# Shaping a minibinder against a Streptomyces transcriptional regulator

An arginine projects from one of this target's helices, its charged tip surrounded by polar side chains from the binder. Like any arginine, it offers a partner both a positive charge and a long, partly greasy stem. The target is a transcriptional regulator from Streptomyces microflavus, or possibly one domain of it, and the binder is an 86-residue helical miniprotein.

Target sequence: MTLQVATHRGPAEGVEAAHPRSARRVPATLAALAGPRHGTVSLPLHLAWSRLREFDLDQPRLQMSCYRLVLGEGMHDDLVEYLNRDLLVTMWPTLRTLISRDSRDVWEGAFDELALSARTAA

Starting binder: NQYKEAIVYFILDLVRDFGLSVETTVNTTLNAVAEEAGEKARKEAKRIIKGSKTLQEAFERLAEKLSEKVMSKIEDAFIAVVQAQQ

The predicted pose of the binder on its target:
């Protein structure tokens, strides 16, 4: 039996069938990702298991570390709270190589802007 | 320092998430150290790793001894290893 919430019609429906757990976390649109672009972000404990929970987004390595951690560990509300659309798109060519293939497929299937970012920055 | 600590956890997370072997992890680290800081630094790094009980301990000790520039080189090397598995 396949129980599916039909809240998005495009690539997300096909991707959800292949990667159901990952697809459920994905926001409806990239515009929903209105998180901070600058300054220090303090991540909650359920996202950051290590002592380091503060990330200065103005340092590129820390920005990447933060985004990788949020993408890997975050639930839907975490993604909406901590990720920013413009930063995610800019980072995507590198970031997509550092996350699981399942997650990469889900995000690129759901959002043409990320799939395009992957191809044009190559 | 906070910068090097971030690098340590980033590397450890990559090792875990992509299943890098201990051998790959050690060789990647030592090669990066040699490239950035020379063979004397590589030998010291090898001694630190050999004297550590876990990879986490090894990288924490390396971060205490190695500069930010060397640690950044190590991080870049791990990123390259993961990318090559794609």
């Amino acid at each position: 039996m396949t129980l599916q919430v039909a809240t998005h019609r495009g690539p997300a429906e096909g991707v959800e069938a292949a990667h159901p757990r990952s697809a459920r976390r994905v926001p409806a649109t990239l515009a929903a990702l209105a998180g901070p672009r600058h300054g220090t972000v303090s991540l909650p404990l359920h996202l950051a298991w290590s002592r380091l929970r503060e990330f200065d987004l103005d340092q590129p390595r820390l920005q990447m570390s933060c985004y990788r951690l949020v993408l890997g560990e975050g639930m839907h509300d975490d993604l909406v709270e901590y990720l920013n659309r413009d930063l995610l798109v800019t980072m995507w060519p590198t970031l997509r190589t550092l996350i699981s293939r399942d997650s990469r497929d889900v995000w690129e299937g759901a959002f043409d802007e990320l799939a395009l970012s992957a191809r044009t920055a190559a | 320092n906070q910068y090097k600590e971030a690098i340590v956890y980033f590397i450890l997370d990559l090792v875990r998430d992509f299943g890098l072997s201990v051998e790959t992890t050690v060789n990647t680290t030592l090669n990066a150290v040699a490239e950035e800081a020379g063979e004397k630094a590589r030998k010291e790094a090898k001694r630190i790793i050999k004297g550590s009980k876990t990879l986490q301990e090894a990288f924490e000790r390396l971060a205490e001894k190695l500069s930010e520039k060397v640690m950044s080189k190590i991080e870049d090397a791990f990123i390259a290893v993961v990318q090559a598995q794609q």

That arginine is the target's R61. The binder approaches with helices 1 and 5, which also reach the target's L52, R68 and L98. Every structure and binding change here comes from a computer prediction, and none is measured. Each mutant is made from the running best and compared with it.

## D17→N

The binder's D17, on helix 1, forms a salt bridge with the target's R68. Swapping it for asparagine is predicted to impair binding severely, and no reliable pose emerges. Asparagine has nearly the same shape but no charge, which suggests that R68 needs a negative partner here.

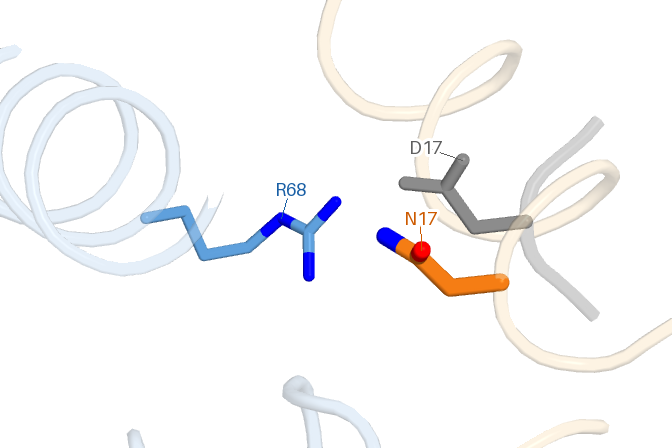
D17→N near the target's R68, with the old side chain in gray, the new one in orange and target residues in blue. These views use one predicted model apiece and draw its polar contacts as dashes; a bond that most other predictions lack is treated as absent in the text.

## Q2→K and R16→K

On helix 1, Q2 rests against the target's L52, while R16 only grazes the target's E73. Computed binding drops sharply with the two lysines. The model cannot place this mutant with confidence, and the pair alone does not reveal which substitution is responsible.

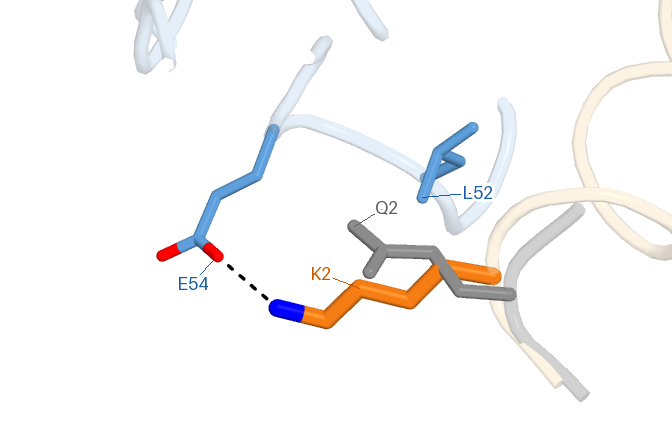
Q2→K with the target's L52 and E54.

## Q2→K alone

This time R16 stays, and only Q2, the neighbor of the target's L52, changes. The substitution is expected to help, and it becomes part of the running best. Lysine's stem still lies on L52, while its tip adds a salt bridge to the target's E54, the likely source of the gain. That points to R16→K as the trouble in the previous mutant, though R16's faint contact does not explain why.

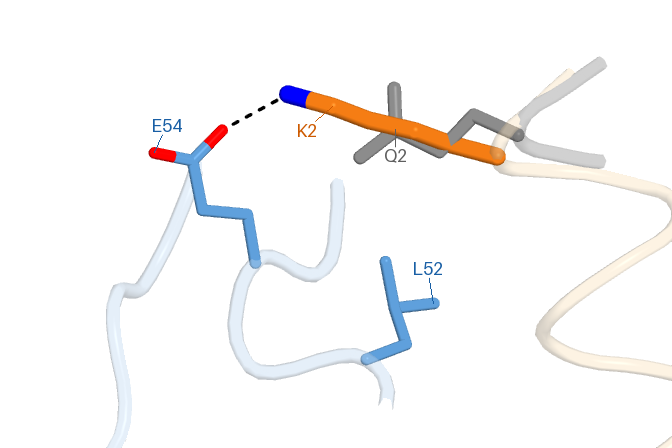
Q2→K on its own, beside the target's L52 and E54.

## K69→E and S72→G

Both positions lie on helix 5. K69 has no steady contact with the target, whereas S72 touches R61 and hydrogen bonds to it. Computed binding goes up, and both substitutions are carried forward.

E69 also stays clear of the target, and G72 hydrogen bonds to R61 through its backbone. Glycine may give the arginine room, or the added negative charge may suit this arginine-rich surface. The two effects cannot be separated.

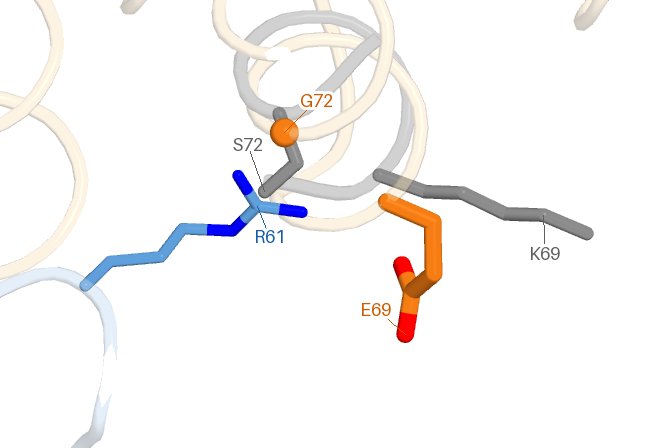
S72→G and K69→E, with the target's R61.

## D13→Q and F18→Y

On helix 1, D13 pairs with the target's R51, and F18 sits against its L98. Together these substitutions are expected to hurt badly, leaving no trustworthy pose. One removes a charge and the other brings a hydroxyl to a nonpolar contact, so either could be to blame.

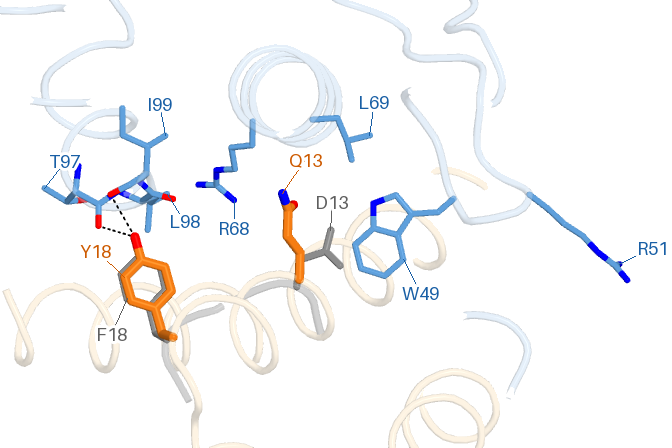
F18→Y and D13→Q among target residues including R51, R68 and L98.

## F10→H and G72→A

The ring of the binder's F10 lies across the target's M64, S65 and R68, and G72 offers its backbone to R61. Computed binding falls steeply for this mutant.

H10 keeps S65 and R68 but loses M64, and A72 scarcely reaches R61. The bridge from D13 to R51 also disappears. A more polar ring may suit the patch poorly, or the added methyl may keep R61 away from the backbone.

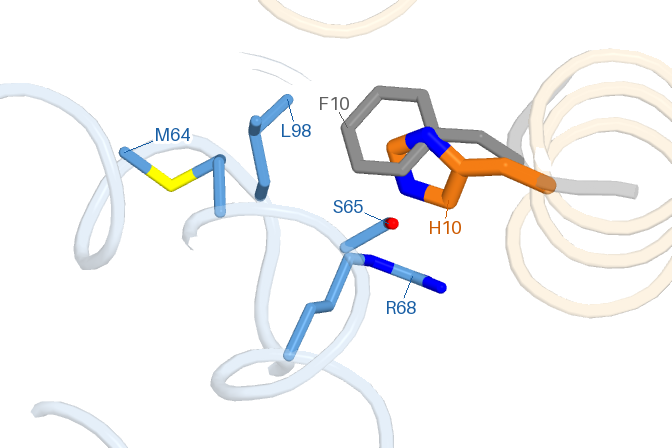
F10→H against the target's M64, S65, R68 and L98.

## K73→A

K73, on helix 5, only brushes the target's R61. Trimming it to alanine leaves computed binding about the same, so the running best keeps its lysine. A73 is just as marginal a contact, and this side chain seems to contribute little.

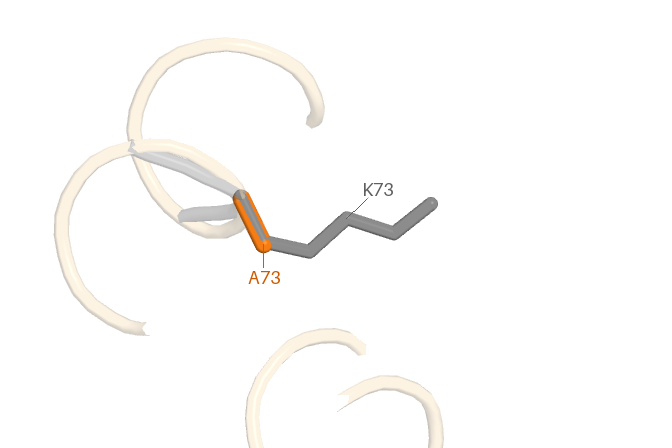
K73→A, with the old binder laid onto the new pose and no target residue near enough to draw.

## F10→M and D13→N

This mutant alters both the ring that covers the target's M64, S65 and R68 and the acid that pairs with R51. It is predicted to impair binding. Methionine reaches the same residues as the ring did, but N13 gives up the salt bridge and merely skims R68. The lost charge is a plausible cause, although a flexible methionine may also fill the patch less well.

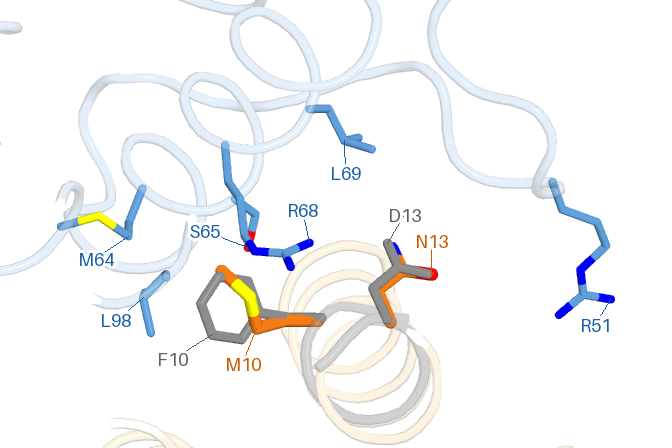
F10→M and D13→N, with target residues including R51, M64, S65 and R68.

## Y9→M

Y9, on helix 1, leans on the target's R51. With methionine there, computed binding hardly moves, and Y9 stays. M9 retains R51 and also reaches the target's F55 and L69, a reminder that touching more residues need not improve a prediction.

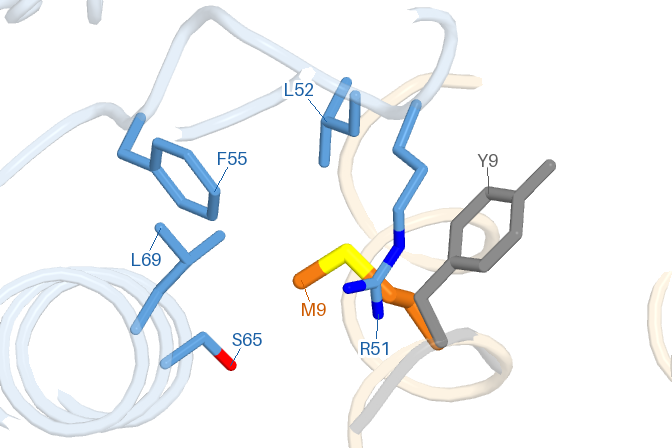
Y9→M near the target's R51, F55 and L69.

## Q86→W

The binder's last residue, Q86, hydrogen bonds to the target's R104. Tryptophan here is expected to hurt. It spreads over R96, T97 and R104 and bonds to the backbone of T97, but the hydrogen bond to R104 is gone. This polar edge of the target may be better served by an amide than by a bulky ring.

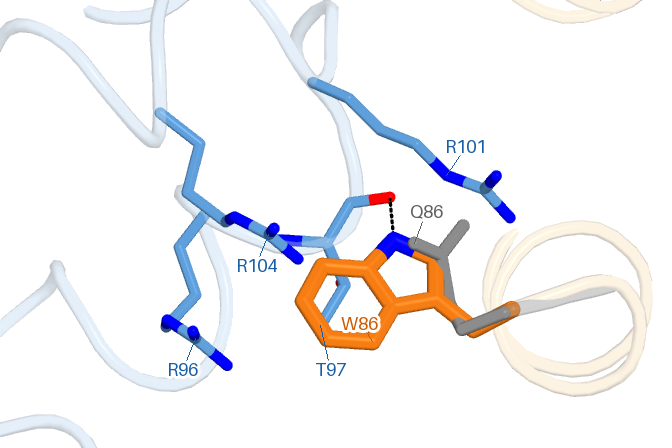
Q86→W beside the target's R96, T97, R101 and R104.

## E75→F

E75, on helix 5, lies against the target's R61 and forms a salt bridge with it. Phenylalanine is predicted to improve binding, and this mutant becomes the running best.

F75 contacts both R61 and M64. Elsewhere, the binder's I79 gains the target's T94, and Y9 makes a backbone hydrogen bond to R51. With the binder's D76 already answering the charge of R61, position 75 is probably better spent covering the arginine and the neighboring methionine.

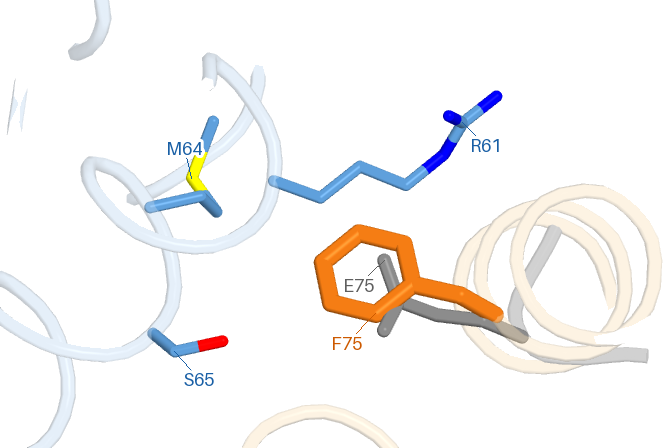
E75→F with the target's R61, M64 and S65.

## F10→I

In the running best, F10 touches the target's L98 as well as M64, S65 and R68. Isoleucine sends computed binding far down. I10 reaches only L52 and S65, and the binder's K2 and E5 come away from L52. Hydrophobicity alone seems insufficient, since a short, branched side chain does not span the patch as the flat ring does.

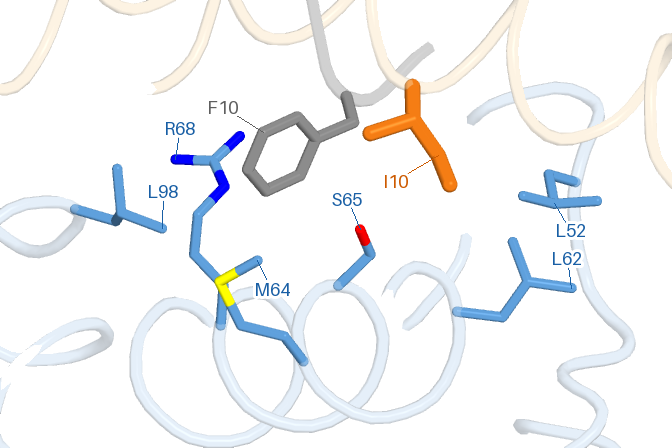
F10→I amid the target's L52, L62, M64, S65, R68 and L98.

## Y9→F and D76→R

Y9 meets the target's R51 through packing and a backbone hydrogen bond, while D76 forms a salt bridge with R61. The pair is expected to hurt greatly, and the model finds no convincing pose. Position 9 tolerated methionine earlier, so suspicion falls on D76→R, which would set a positive charge against R61. Neither substitution is tested alone, however.

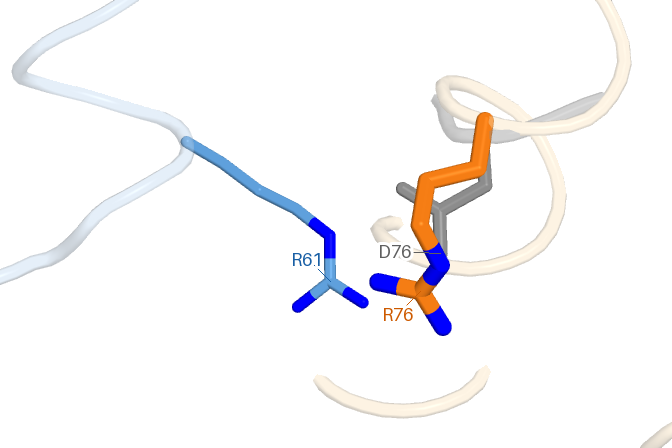
D76→R with the target's R61, the mutant laid onto the earlier design's pose.

## I7→E and F10→I

I7, on helix 1, has only a glancing contact with the target's R61, and F10 covers the patch from M64 to L98. Computed binding goes down by a wide margin.

E7 does form a salt bridge with R61, but I10 touches only S65, and the binder's K2 and Y3 lose their bonds to E54 and R61. F10→I was very costly alone, and the new bridge evidently cannot rescue it.

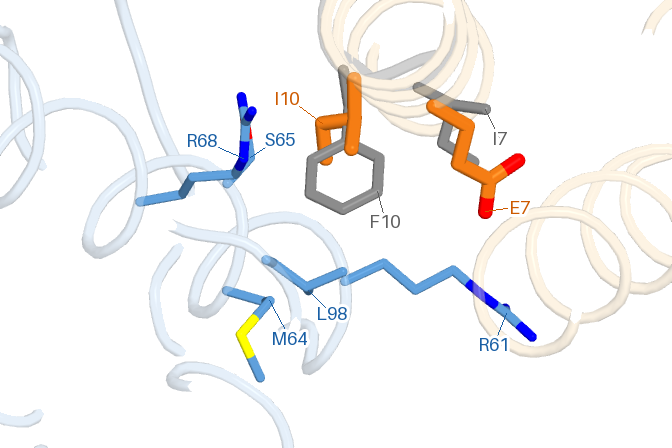
F10→I and I7→E, with the target's R61, M64, S65, R68 and L98.

## K2→R and F75→Q

K2 lies on the target's L52 and pairs with E54, and F75 covers R61 and M64. Changing both is predicted to impair binding markedly.

R2 preserves the lysine's contacts. Q75 hydrogen bonds to R61 but leaves M64, while F10 loses L98 and I79 loses T94. The missing ring is the likelier cause, in keeping with phenylalanine's earlier advantage over glutamate.

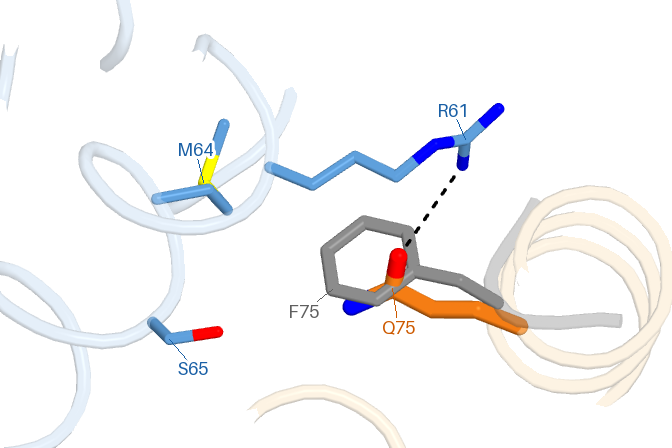
F75→Q beside the target's R61, M64 and S65.

## I79→V

I79, on helix 5, nestles against the target's T94 and L98. Shortening it to valine makes no real difference to computed binding, and isoleucine is retained. V79 lets go of T94 but holds L98, which may be the more useful contact.

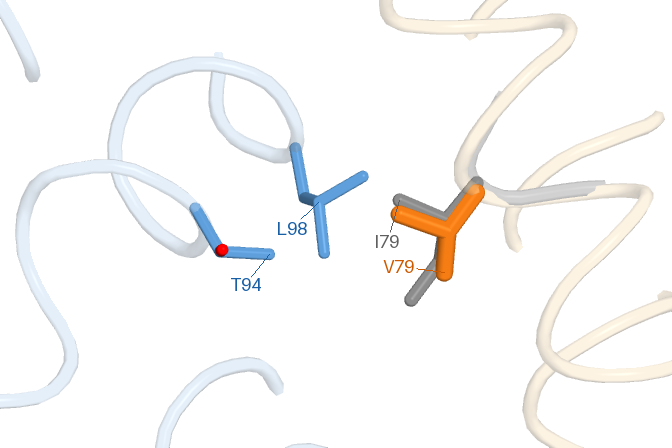
I79→V with the target's T94 and L98.

## F10→H and D76→A

These substitutions replace the ring over the target's M64, S65, R68 and L98, along with the acid facing R61. Computed binding plunges, and the placement becomes uncertain. Both positions have featured in earlier losses, but the blame cannot be divided between them here.

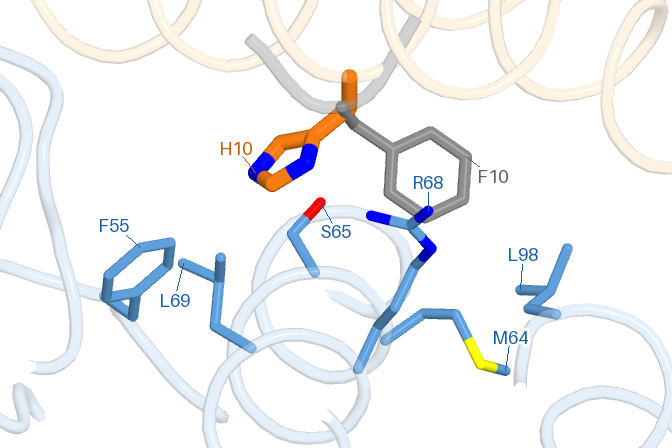
F10→H among target residues including M64, S65, R68 and L98.

## A6→K

The small A6, on helix 1, sits against the target's F55 and L62. Lysine is expected neither to help nor to hurt, and is not kept. K6 holds those contacts, adds L52 and hydrogen bonds to the backbone of E54. Meanwhile K2 loses its bridge to E54, so gains and losses may cancel.

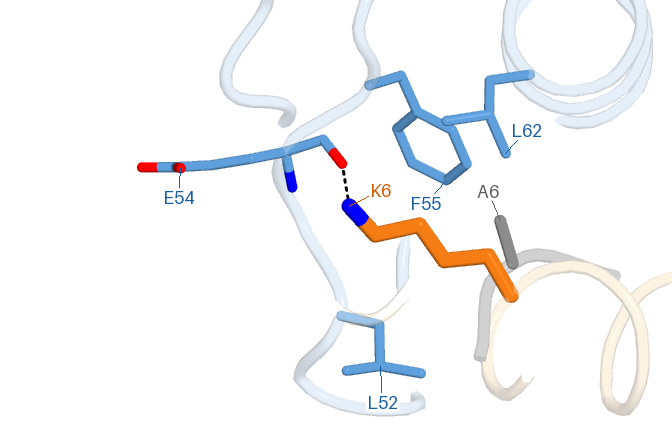
A6→K with the target's L52, E54, F55 and L62.

## A6→Y and Y9→E

Here the binder's contacts with F55 and L62, through A6, and with R51, through Y9, are altered together. Computed binding is essentially level, and the running best stands.

Y6 lies along L52, E54, F55 and L62 and bonds to the E54 backbone. E9 leaves R51 to hydrogen bond with S50 and touch L52. However, K2 again loses its bridge and F10 slips off M64 and R68, which suggests another trade of contacts.

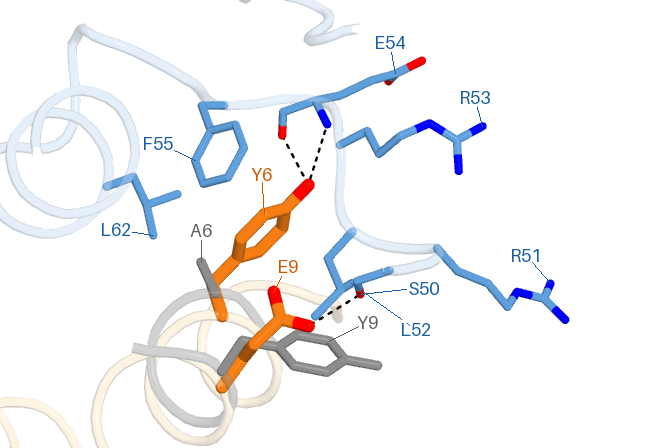
A6→Y and Y9→E along the target's S50 to F55, with L62.

## The final design

The best design carries Q2→K, K69→E, S72→G and E75→F. It is predicted to bind far better than the starting binder, and the model is confident in its interface.

Final binder: NKYKEAIVYFILDLVRDFGLSVETTVNTTLNAVAEEAGEKARKEAKRIIKGSKTLQEAFERLAEKLSEEVMGKIFDAFIAVVQAQQ

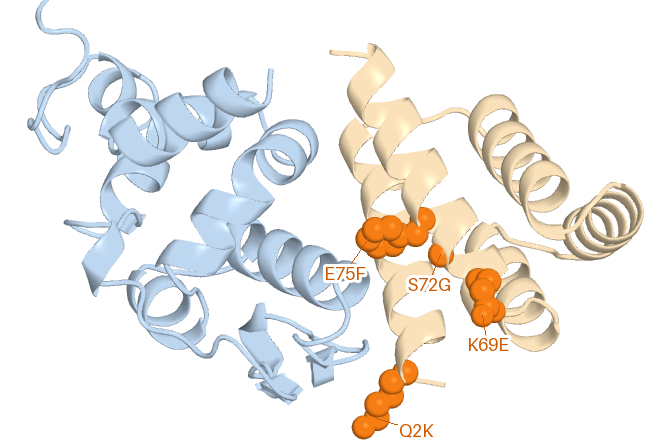
The whole final complex, with the target in pale blue, the binder in pale orange and side chains that differ from the start as orange spheres.

## What this target wants

The predictions favor an aromatic center on the binder: F10 across the target's M64, S65, R68 and L98, and F75 over R61 and M64. The binder's L14, F18, I79 and V82 complete the nonpolar cover on L98, and valine serves about as well at position 79.

Around that center, the predictions favor matched charges. The binder's D17 faces R68, D13 faces R51, D76 faces R61 and K2 reaches E54. The evidence is direct for D17 and K2, while D13 and D76 change only alongside other residues. Glycine at 72 and glutamate at 69 are favored as a pair, and R16 appears worth keeping despite its slight contact.

The predictions argue against neutralizing the acids that face arginines, putting isoleucine at 10 or a polar side chain at 75, and replacing Q86 with tryptophan. Binder positions 6, 9 and 73 look more forgiving, though the extra contacts made at 6 and 9 bring no computed gain.